# Redesigning a minibinder against a Sphingobacteriaceae transcriptional regulator

The target is a transcriptional regulator from Sphingobacteriaceae, or possibly one domain of it.

Target sequence: MQPAVKKSPLLFVTWQHLHILTQQCETTCRLELSRYCSKYGVERLHIYQLCEEYHLTREQLYFHLNM

Starting minibinder: MRRLIRLAENLLDTIRRPPSPGRATIYGLQADRIERALRAEAGELSPRLVRRVRRQIRRLKRAIRRIPREGPRAVREAEREAEELVRILRNA

The two are predicted to dock like this:
Amino acid sequence: MQPAVKKSPLLFVTWQHLHILTQQCETTCRLELSRYCSKYGVERLHIYQLCEEYHLTREQLYFHLNM
Amino acid sequence: MRRLIRLAENLLDTIRRPPSPGRATIYGLQADRIERALRAEAGELSPRLVRRVRRQIRRLKRAIRRIPREGPRAVREAEREAEELVRILRNA
Repeated sequence: MQPAVKKSPLLFVTWQHLHILTQQCETTCRLELSRYCSKYGVERLHIYQLCEEYHLTREQLYFHLNM
Repeated sequence: MRRLIRLAENLLDTIRRPPSPGRATIYGLQADRIERALRAEAGELSPRLVRRVRRQIRRLKRAIRRIPREGPRAVREAEREAEELVRILRNA
């Protein structure tokens, strides 16, 4: 049974998400996003990888991203 | 109790990693996670321990909040407060 998934509005992390979470400028956020993608070996960073990176739950991230 | 210890150790590990932009925000979110776990487990712990841990979490969060203004000095303080939190939990 799917957990009432209404297509979680966020699957992939953008620099704007990192800006909201960390309050860093666009250039910094883009660099950090690129670094995470390289670390996890992916072209686009999935929200669960950010959860792993930050030791946070998906719910915490969604809450702080207003999702 | 093992969860509280693990969460505190994760925060301490995060603080000890090389500096990254926005670190204070991430530390704050992890501290919030520890606080919520404490509330969830409070009924299974002695009231004295809960008060002591809650006080230490407050000290830690205060240090974290100072990082944007005070920089490395506040980071070192946050590290010390996280170390103390881990010690309290491990010795409980």

Every structure and binding effect described here is computed rather than measured.

## Round 1: D32N

What D32N does to predicted binding is weaken it. The mutation takes the negative charge off a side chain in the binder's helix 2 while roughly preserving its shape. Neither version settles into a reliable position on the target, so there are no contacts to explain the loss, and Asp32 stays.

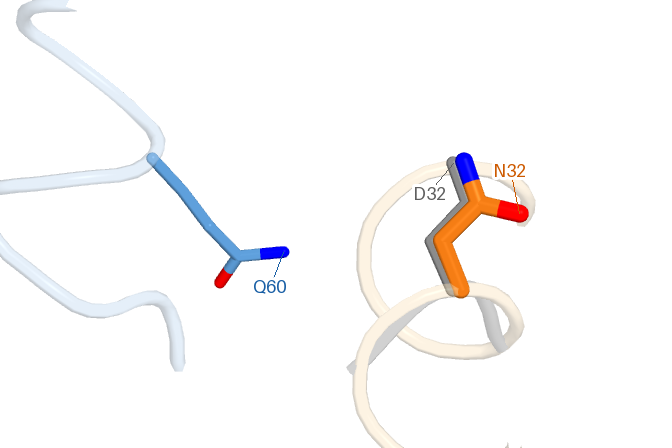
D32N near target Gln60, with the old side chain in gray, the new one in orange and the target in blue. Here and below, any dashes link polar atoms that lie close in one sampled model; the description keeps to bonds found in a majority of the models.

## Round 2: R17A

R17A: a worse binder, by prediction. A long, positively charged side chain in the binder's loop after helix 1 shrinks to a methyl group. The binding mode is uncertain before and after, so we cannot say what the arginine contributes, but it is retained.

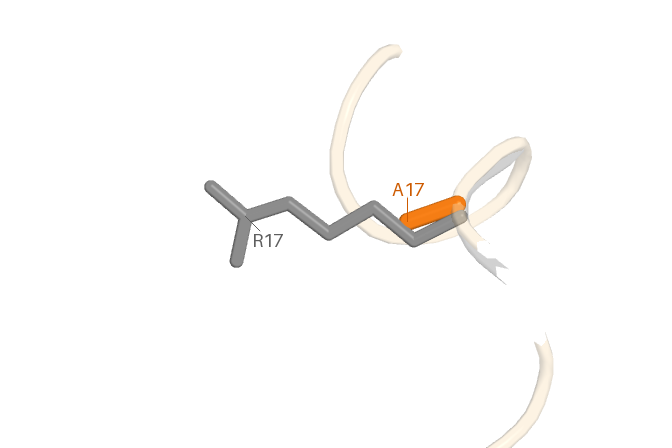
R17A, with the old binder superimposed on the new pose and no target residue near enough to draw.

## Round 3: T14F+P18N+T25V

When binding is modelled for T14F+P18N+T25V, the combination hurts it. The binder gains an aromatic ring in helix 1, loses a loop proline and trades a hydroxyl for a methyl in helix 2. No dependable interface emerges to tell these effects apart, and the starting design stands.

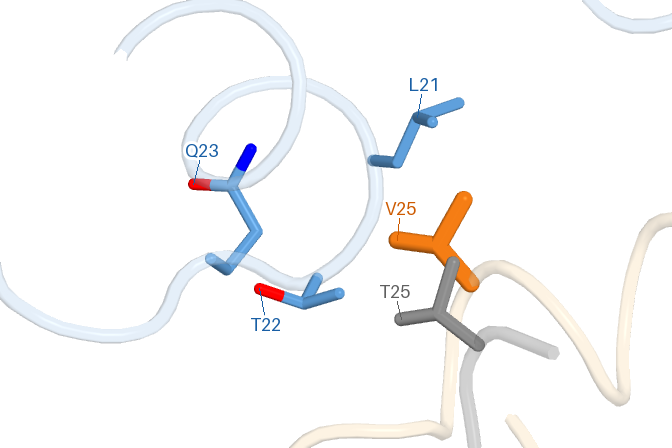
T25V beside target Leu21, Thr22 and Gln23.

## Round 4: R17Q+G22S+I26M

Against the best design so far, R17Q+G22S+I26M is predicted to be worse. The binder's loop gives up a positive charge and a flexible glycine, while helix 2 swaps a branched hydrophobic side chain for a longer, more pliable one. Placement on the target remains unresolved, as does the cause, and none of the mutations is kept.

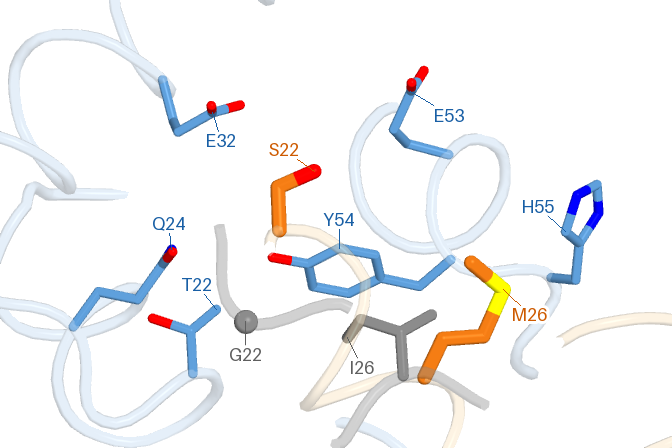
I26M and G22S among target residues including Thr22, Gln24, Glu32 and Tyr54.

## Round 5: N10D+D32S+R36V

The computed effect of N10D+D32S+R36V is to weaken binding. It adds an acid to the binder's helix 1 and removes both an acid and a base from helix 2. With no trustworthy view of either complex, these changes in charge cannot be tied to any target residue. We continue from the starting sequence.

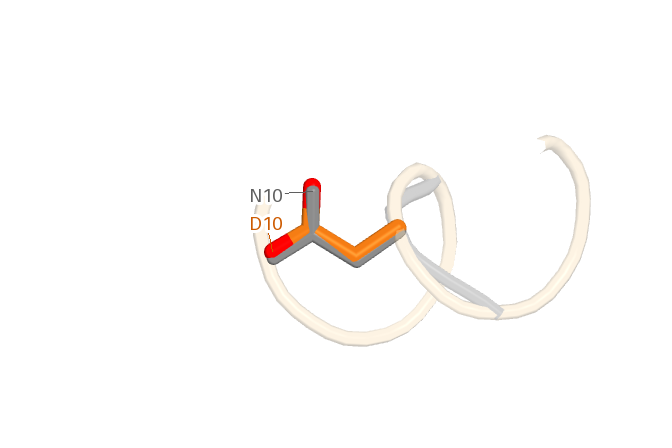
N10D, with the old binder overlaid on the new pose and no target residue within drawing distance.

## Round 6: R33Y

R33Y: a better predicted binder. The design now takes up a well-defined position, with Tyr33 on its helix 2 lying against target Leu56 and Gln60 and hydrogen bonding to target His64.

Tyrosine plausibly suits this partly polar patch because it offers a flat ring to the leucine and a hydroxyl to the histidine, whereas arginine is flexible and strongly solvated. R33Y is carried forward in the best design so far.

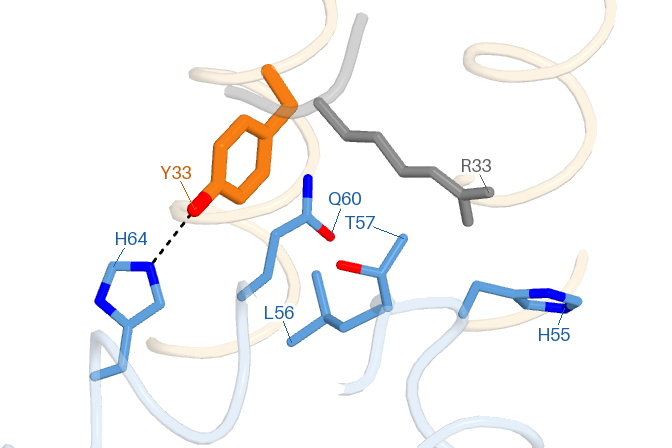
R33Y with target His55, Leu56, Thr57, Gln60 and His64.

## Round 7: G22V+L29Y+Y33F

Evaluated together, G22V+L29Y+Y33F hurts predicted binding. Beforehand, the binder's loop residue Gly22 grazes target Thr22 and Gln24, its Leu29 in helix 2 rests on target His64, and its Tyr33 hydrogen bonds to that same histidine. Afterwards the binder has no clear placement. Losing the Tyr33 hydroxyl is one possible cause and added bulk at the other positions is another, but this variant cannot separate them. It is set aside.

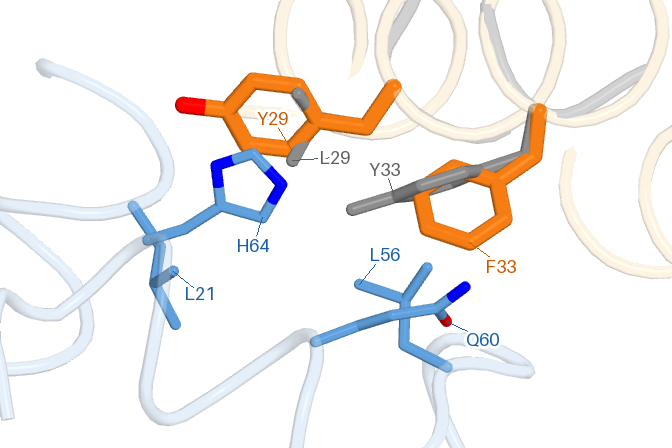
Y33F and L29Y superimposed on the earlier design's pose, with target Leu21, Leu56, Gln60 and His64.

## Round 8: G22A+I26A+Y33F

Compared with the best design so far, G22A+I26A+Y33F comes out far worse in the prediction. Binder Ile26 normally packs against target Thr22 and Tyr54, and alanine is probably too short to do the same. The variant also removes the binder's Tyr33 hydroxyl and loop glycine again, so no single mutation can be blamed for the loss of a defined binding mode. All three are dropped.

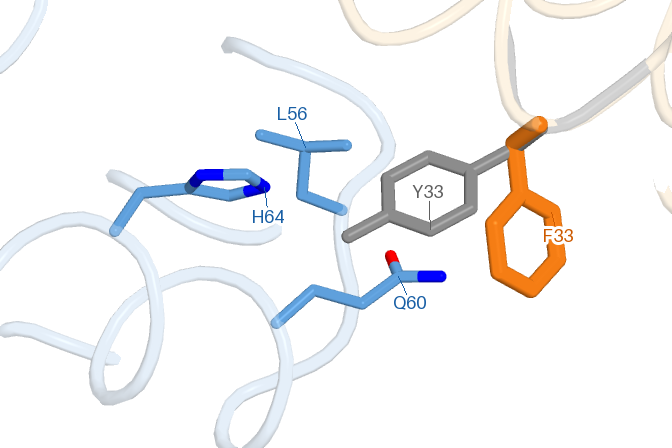
Y33F overlaid on the earlier design's pose, beside target Leu56, Gln60 and His64.

## Round 9: N10H+T14I+L29A

What N10H+T14I+L29A does to modelled binding is weaken it sharply. In the binder's helix 1, Asn10 lies against target His55 and Thr14 just brushes target Glu53, Tyr54 and His55. Both become larger, while binder Leu29 loses most of the side chain that meets target His64. The complex is no longer reliably placed, perhaps through crowding at one site, lost packing at the other, or both. The R33Y design stays.

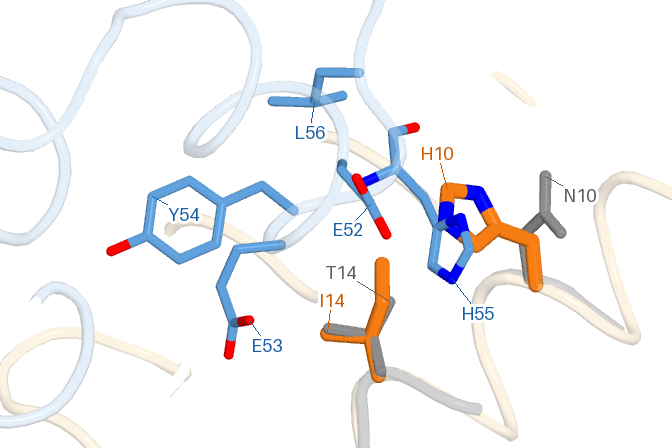
N10H and T14I on the earlier design's pose, alongside the target stretch from Glu52 to Leu56.

## Round 10: G22Q+L29M+Q30A

G22Q+L29M+Q30A: a far worse binder, as computed. Binder Gln30, in helix 2, hydrogen bonds to the backbone of target Tyr54, which an alanine side chain cannot do. The accompanying mutations put a long side chain where the binder's loop skims the target and reshape the residue resting on target His64. Any of these could account for the now uncertain pose, and none goes forward.

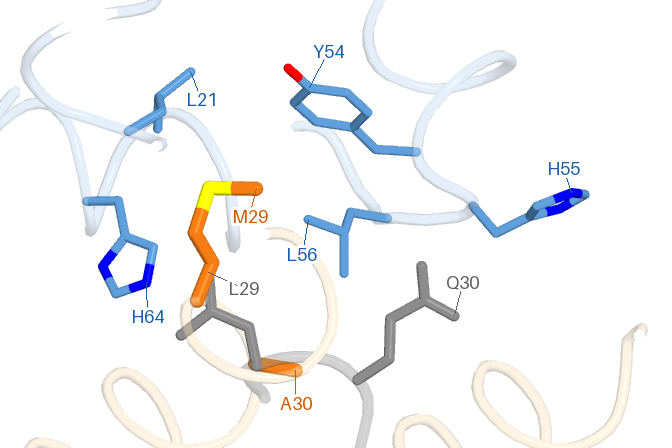
L29M and Q30A with target Leu21, Tyr54, His55, Leu56 and His64.

## Round 11: N10K

Assessed on its own, N10K badly hurts predicted binding. The binder's compact, neutral Asn10 sits against target His55, and with lysine in its place there is no convincing docked arrangement. The extra length or the positive charge may be unwelcome beside the histidine. Aspartate and histidine at this position also appeared in poorer designs, though only alongside other mutations. Asn10 is kept.

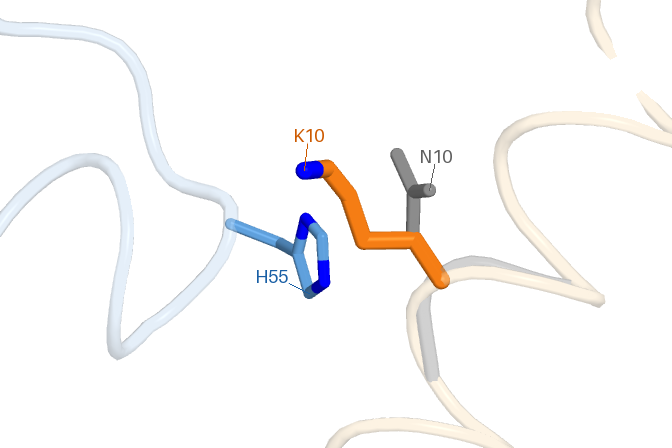
N10K superimposed on the earlier design's pose, next to target His55.

## Round 12: R17N

Set against the best design so far, R17N is predicted to be far worse. Binder Arg17 lies close to the likewise positive target Lys39, so removing its charge might look attractive. However, it also hydrogen bonds to the backbone of target Glu52, and the asparagine variant loses its defined position altogether. Arginine's reach and hydrogen bonding seem to outweigh the repulsion, and it stays.

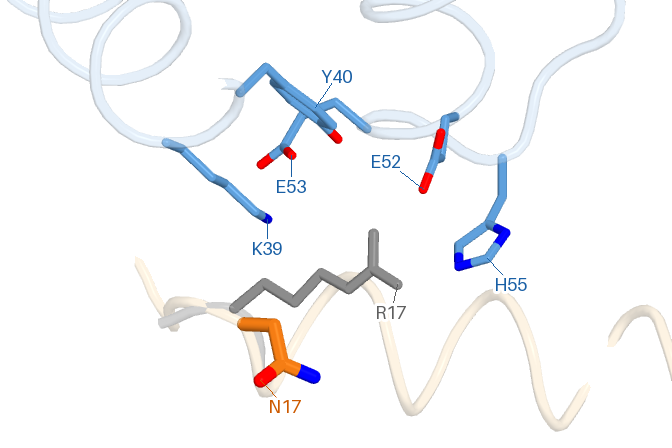
R17N on the earlier design's pose, with target Lys39, Tyr40, Glu52, Glu53 and His55.

## Round 13: L29F

The predicted effect of L29F is to strengthen binding greatly. Where binder Leu29 packs against target His64, the phenylalanine reaches target Leu56 as well. Its broad ring probably covers more of the patch that binder Tyr33 engages from a helical turn away.

There is some rearrangement elsewhere: binder Arg23 leaves target Tyr54, and binder Thr25 loses its packing with target Leu21 and its hydrogen bond to the backbone of target Thr22. The trade appears worthwhile, and L29F joins R33Y in the best design so far.

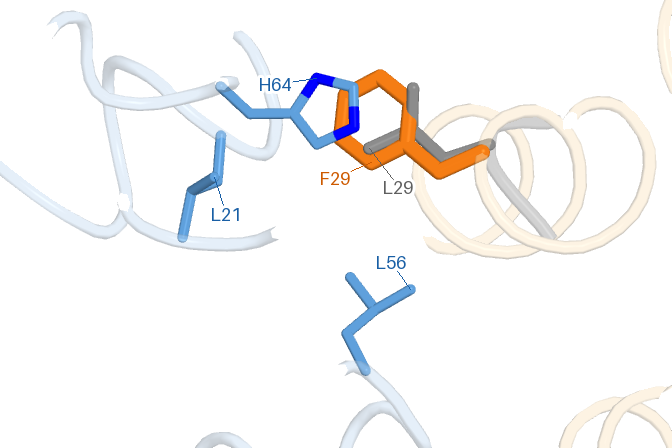
L29F with target Leu21, Leu56 and His64.

## Round 14: P18H

P18H: a much worse binder in the model. Pro18, in the binder's loop, has no persistent contact with the target, and histidine makes only glancing contact with target Arg35 and Glu53. These contacts do not explain so large a loss. Proline may help by restraining the loop next to binder Arg17, though that is conjecture. Pro18 remains.

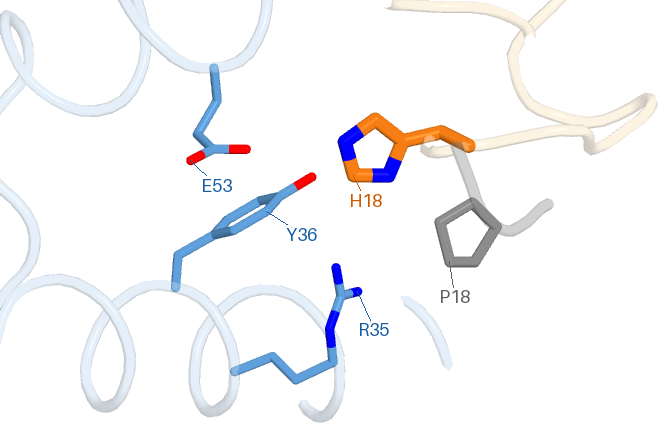
P18H near target Arg35, Tyr36 and Glu53, with the old binder overlaid on the new pose.

## Round 15: Q30K

When binding is computed for Q30K, the mutation hurts it severely. The contacts alone would hardly suggest this. Like glutamine, lysine hydrogen bonds to the backbone of target Tyr54, and it adds a bond to the backbone of target His55 and packing against target His55 and Leu56. Binder Arg17 also settles against His55, and binder Thr25 regains its bond to the target's Thr22 backbone.

Binder Asn10, however, loses its packing on target His55. That loss, or the cost of partly burying a charge without an acidic partner, might outweigh the gains. Gln30 is retained.

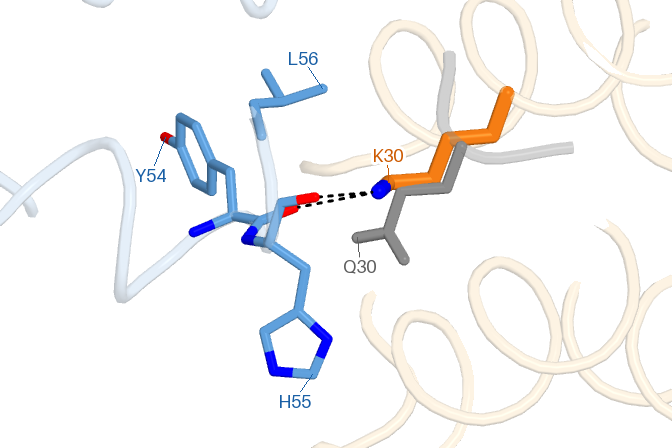
Q30K beside target Tyr54, His55 and Leu56.

## Round 16: Y33F

Relative to the best design so far, Y33F is far worse in predicted binding. Binder Tyr33 lies on target Leu56 and Gln60 and hydrogen bonds to target His64. Phenylalanine lacks only the hydroxyl, yet the binder can no longer be placed with confidence. Unlike rounds 7 and 8, this round isolates the mutation, and it points to the hydrogen bond as an anchor. The tyrosine stays.

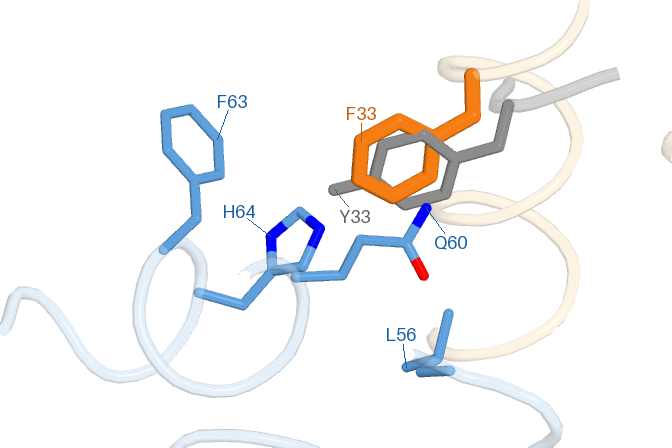
Y33F with target Leu56, Gln60, Phe63 and His64.

## Round 17: R23H+T25I+F29I

What R23H+T25I+F29I does to predicted binding is strengthen it. In the binder's loop, Arg23 has no lasting partner, whereas His23 packs against target Glu32 and hydrogen bonds to it. In helix 2, Thr25 only skims target Leu21 and Thr22, while the larger, nonpolar Ile25 packs against target Thr22 and Gln23. Binder Ile26 also picks up target Leu21.

Binder Ile29 keeps the phenylalanine's contacts with target Leu56 and His64, so spanning them does not require a ring. The gain plausibly comes from a closer fit around the start of helix 2, but no mutation can be credited alone. All three are carried forward.

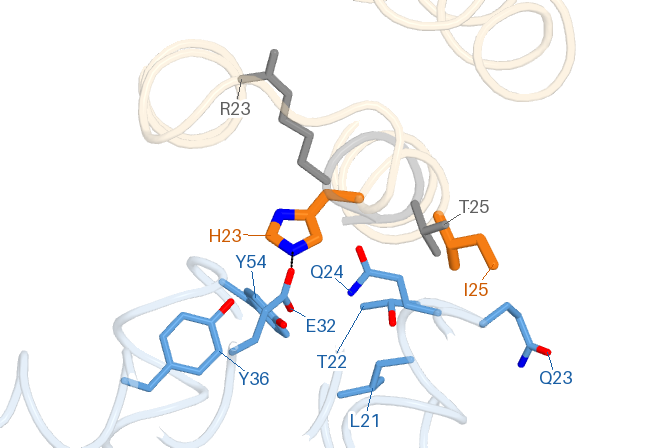
R23H and T25I among target residues including Leu21, Thr22, Gln23 and Glu32.

## Round 18: Y33F

Y33F in this new background: a far worse predicted binder. This time the complex stays well defined, so we can see what goes missing. The ring still rests on target Leu56 and Gln60, but both the packing and the hydrogen bond with target His64 disappear, and binder Ile29 comes away from target Leu56. The hydroxyl therefore seems to help seat this whole part of helix 2. Tyr33 is kept again.

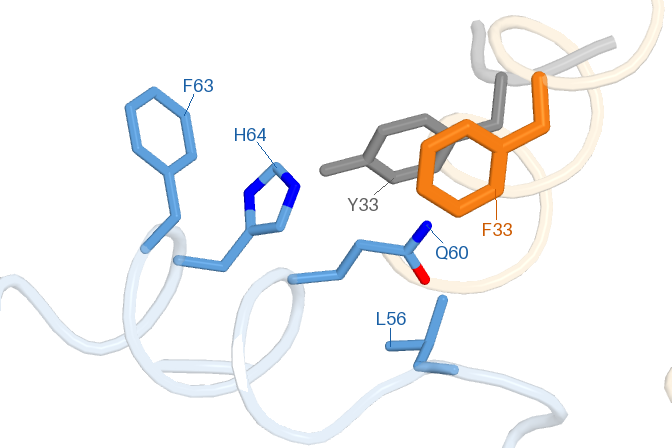
Y33F shown against target Leu56, Gln60, Phe63 and His64.

## Round 19: D13E

On evaluation, D13E neither helps nor hurts predicted binding appreciably. Asp13, in the binder's helix 1, hydrogen bonds to target His55, and glutamate preserves that bond despite its extra methylene. Binder Arg17 gains packing against target Glu53 without evident benefit. Either acid apparently serves, and the design keeps Asp13.

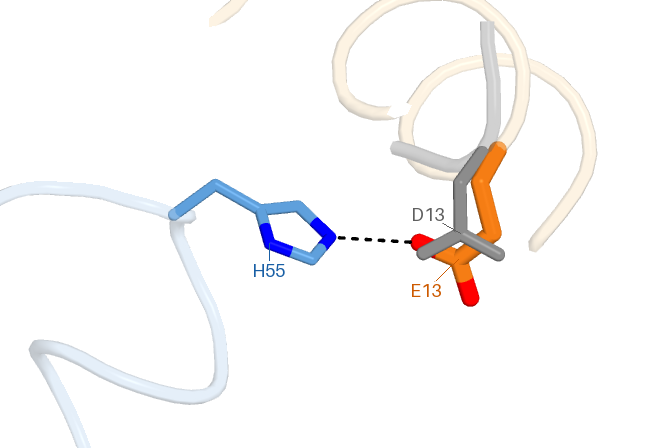
D13E next to target His55.

## The final design and what the target wants

The best design overall comes from round 17 and differs from the start by R23H+T25I+L29I+R33Y. It is predicted to bind far better than the starting design, through a confidently modelled interface.

Final minibinder: MRRLIRLAENLLDTIRRPPSPGHAIIYGIQADYIERALRAEAGELSPRLVRRVRRQIRRLKRAIRRIPREGPRAVREAEREAEELVRILRNA

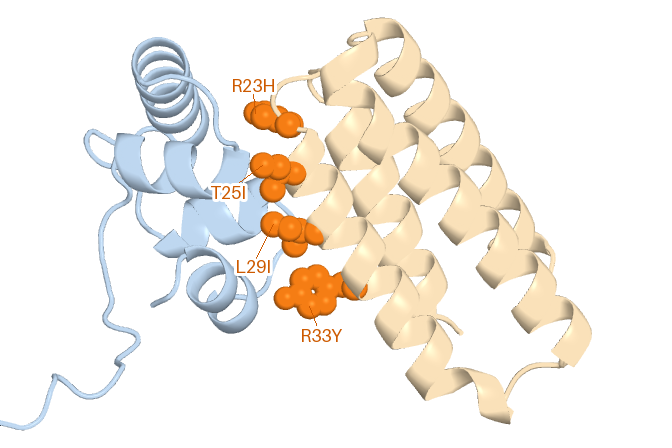
The whole final complex, with the target in pale blue, the binder in pale orange and side chains that differ from the start as orange spheres.

The predictions favor a binder whose helix 2 presents a hydrophobic face secured by hydrogen bonds. The clearest preference is for tyrosine at binder position 33, with its ring on target Leu56 and Gln60 and its hydroxyl available to target His64. Binder position 29 does best with a hydrophobic side chain that reaches both Leu56 and His64 on the target, as phenylalanine and isoleucine do. At binder position 30, neutral glutamine is favored for bonding to the backbone of target Tyr54.

Further along, binder Ile25 and Ile26 cover target Leu21, Thr22, Gln23 and Tyr54, and binder His23 supplies a polar partner for target Glu32, although these positions are only ever changed in combinations. Target His55 is met by the binder's small, neutral Asn10, an acid of either length at position 13, and Arg17, whose long side chain also forms a salt bridge with target Glu53.

The predictions argue against removing the binder's Tyr33 hydroxyl, putting lysine at its positions 10 or 30, replacing its Pro18 with histidine, or shortening its Arg17 to escape target Lys39. Binder Gly22 is prudently left alone too, since every variant replacing it fares worse, though none isolates it. Above all, they favor closer packing that preserves the polar contacts around target His55 and His64.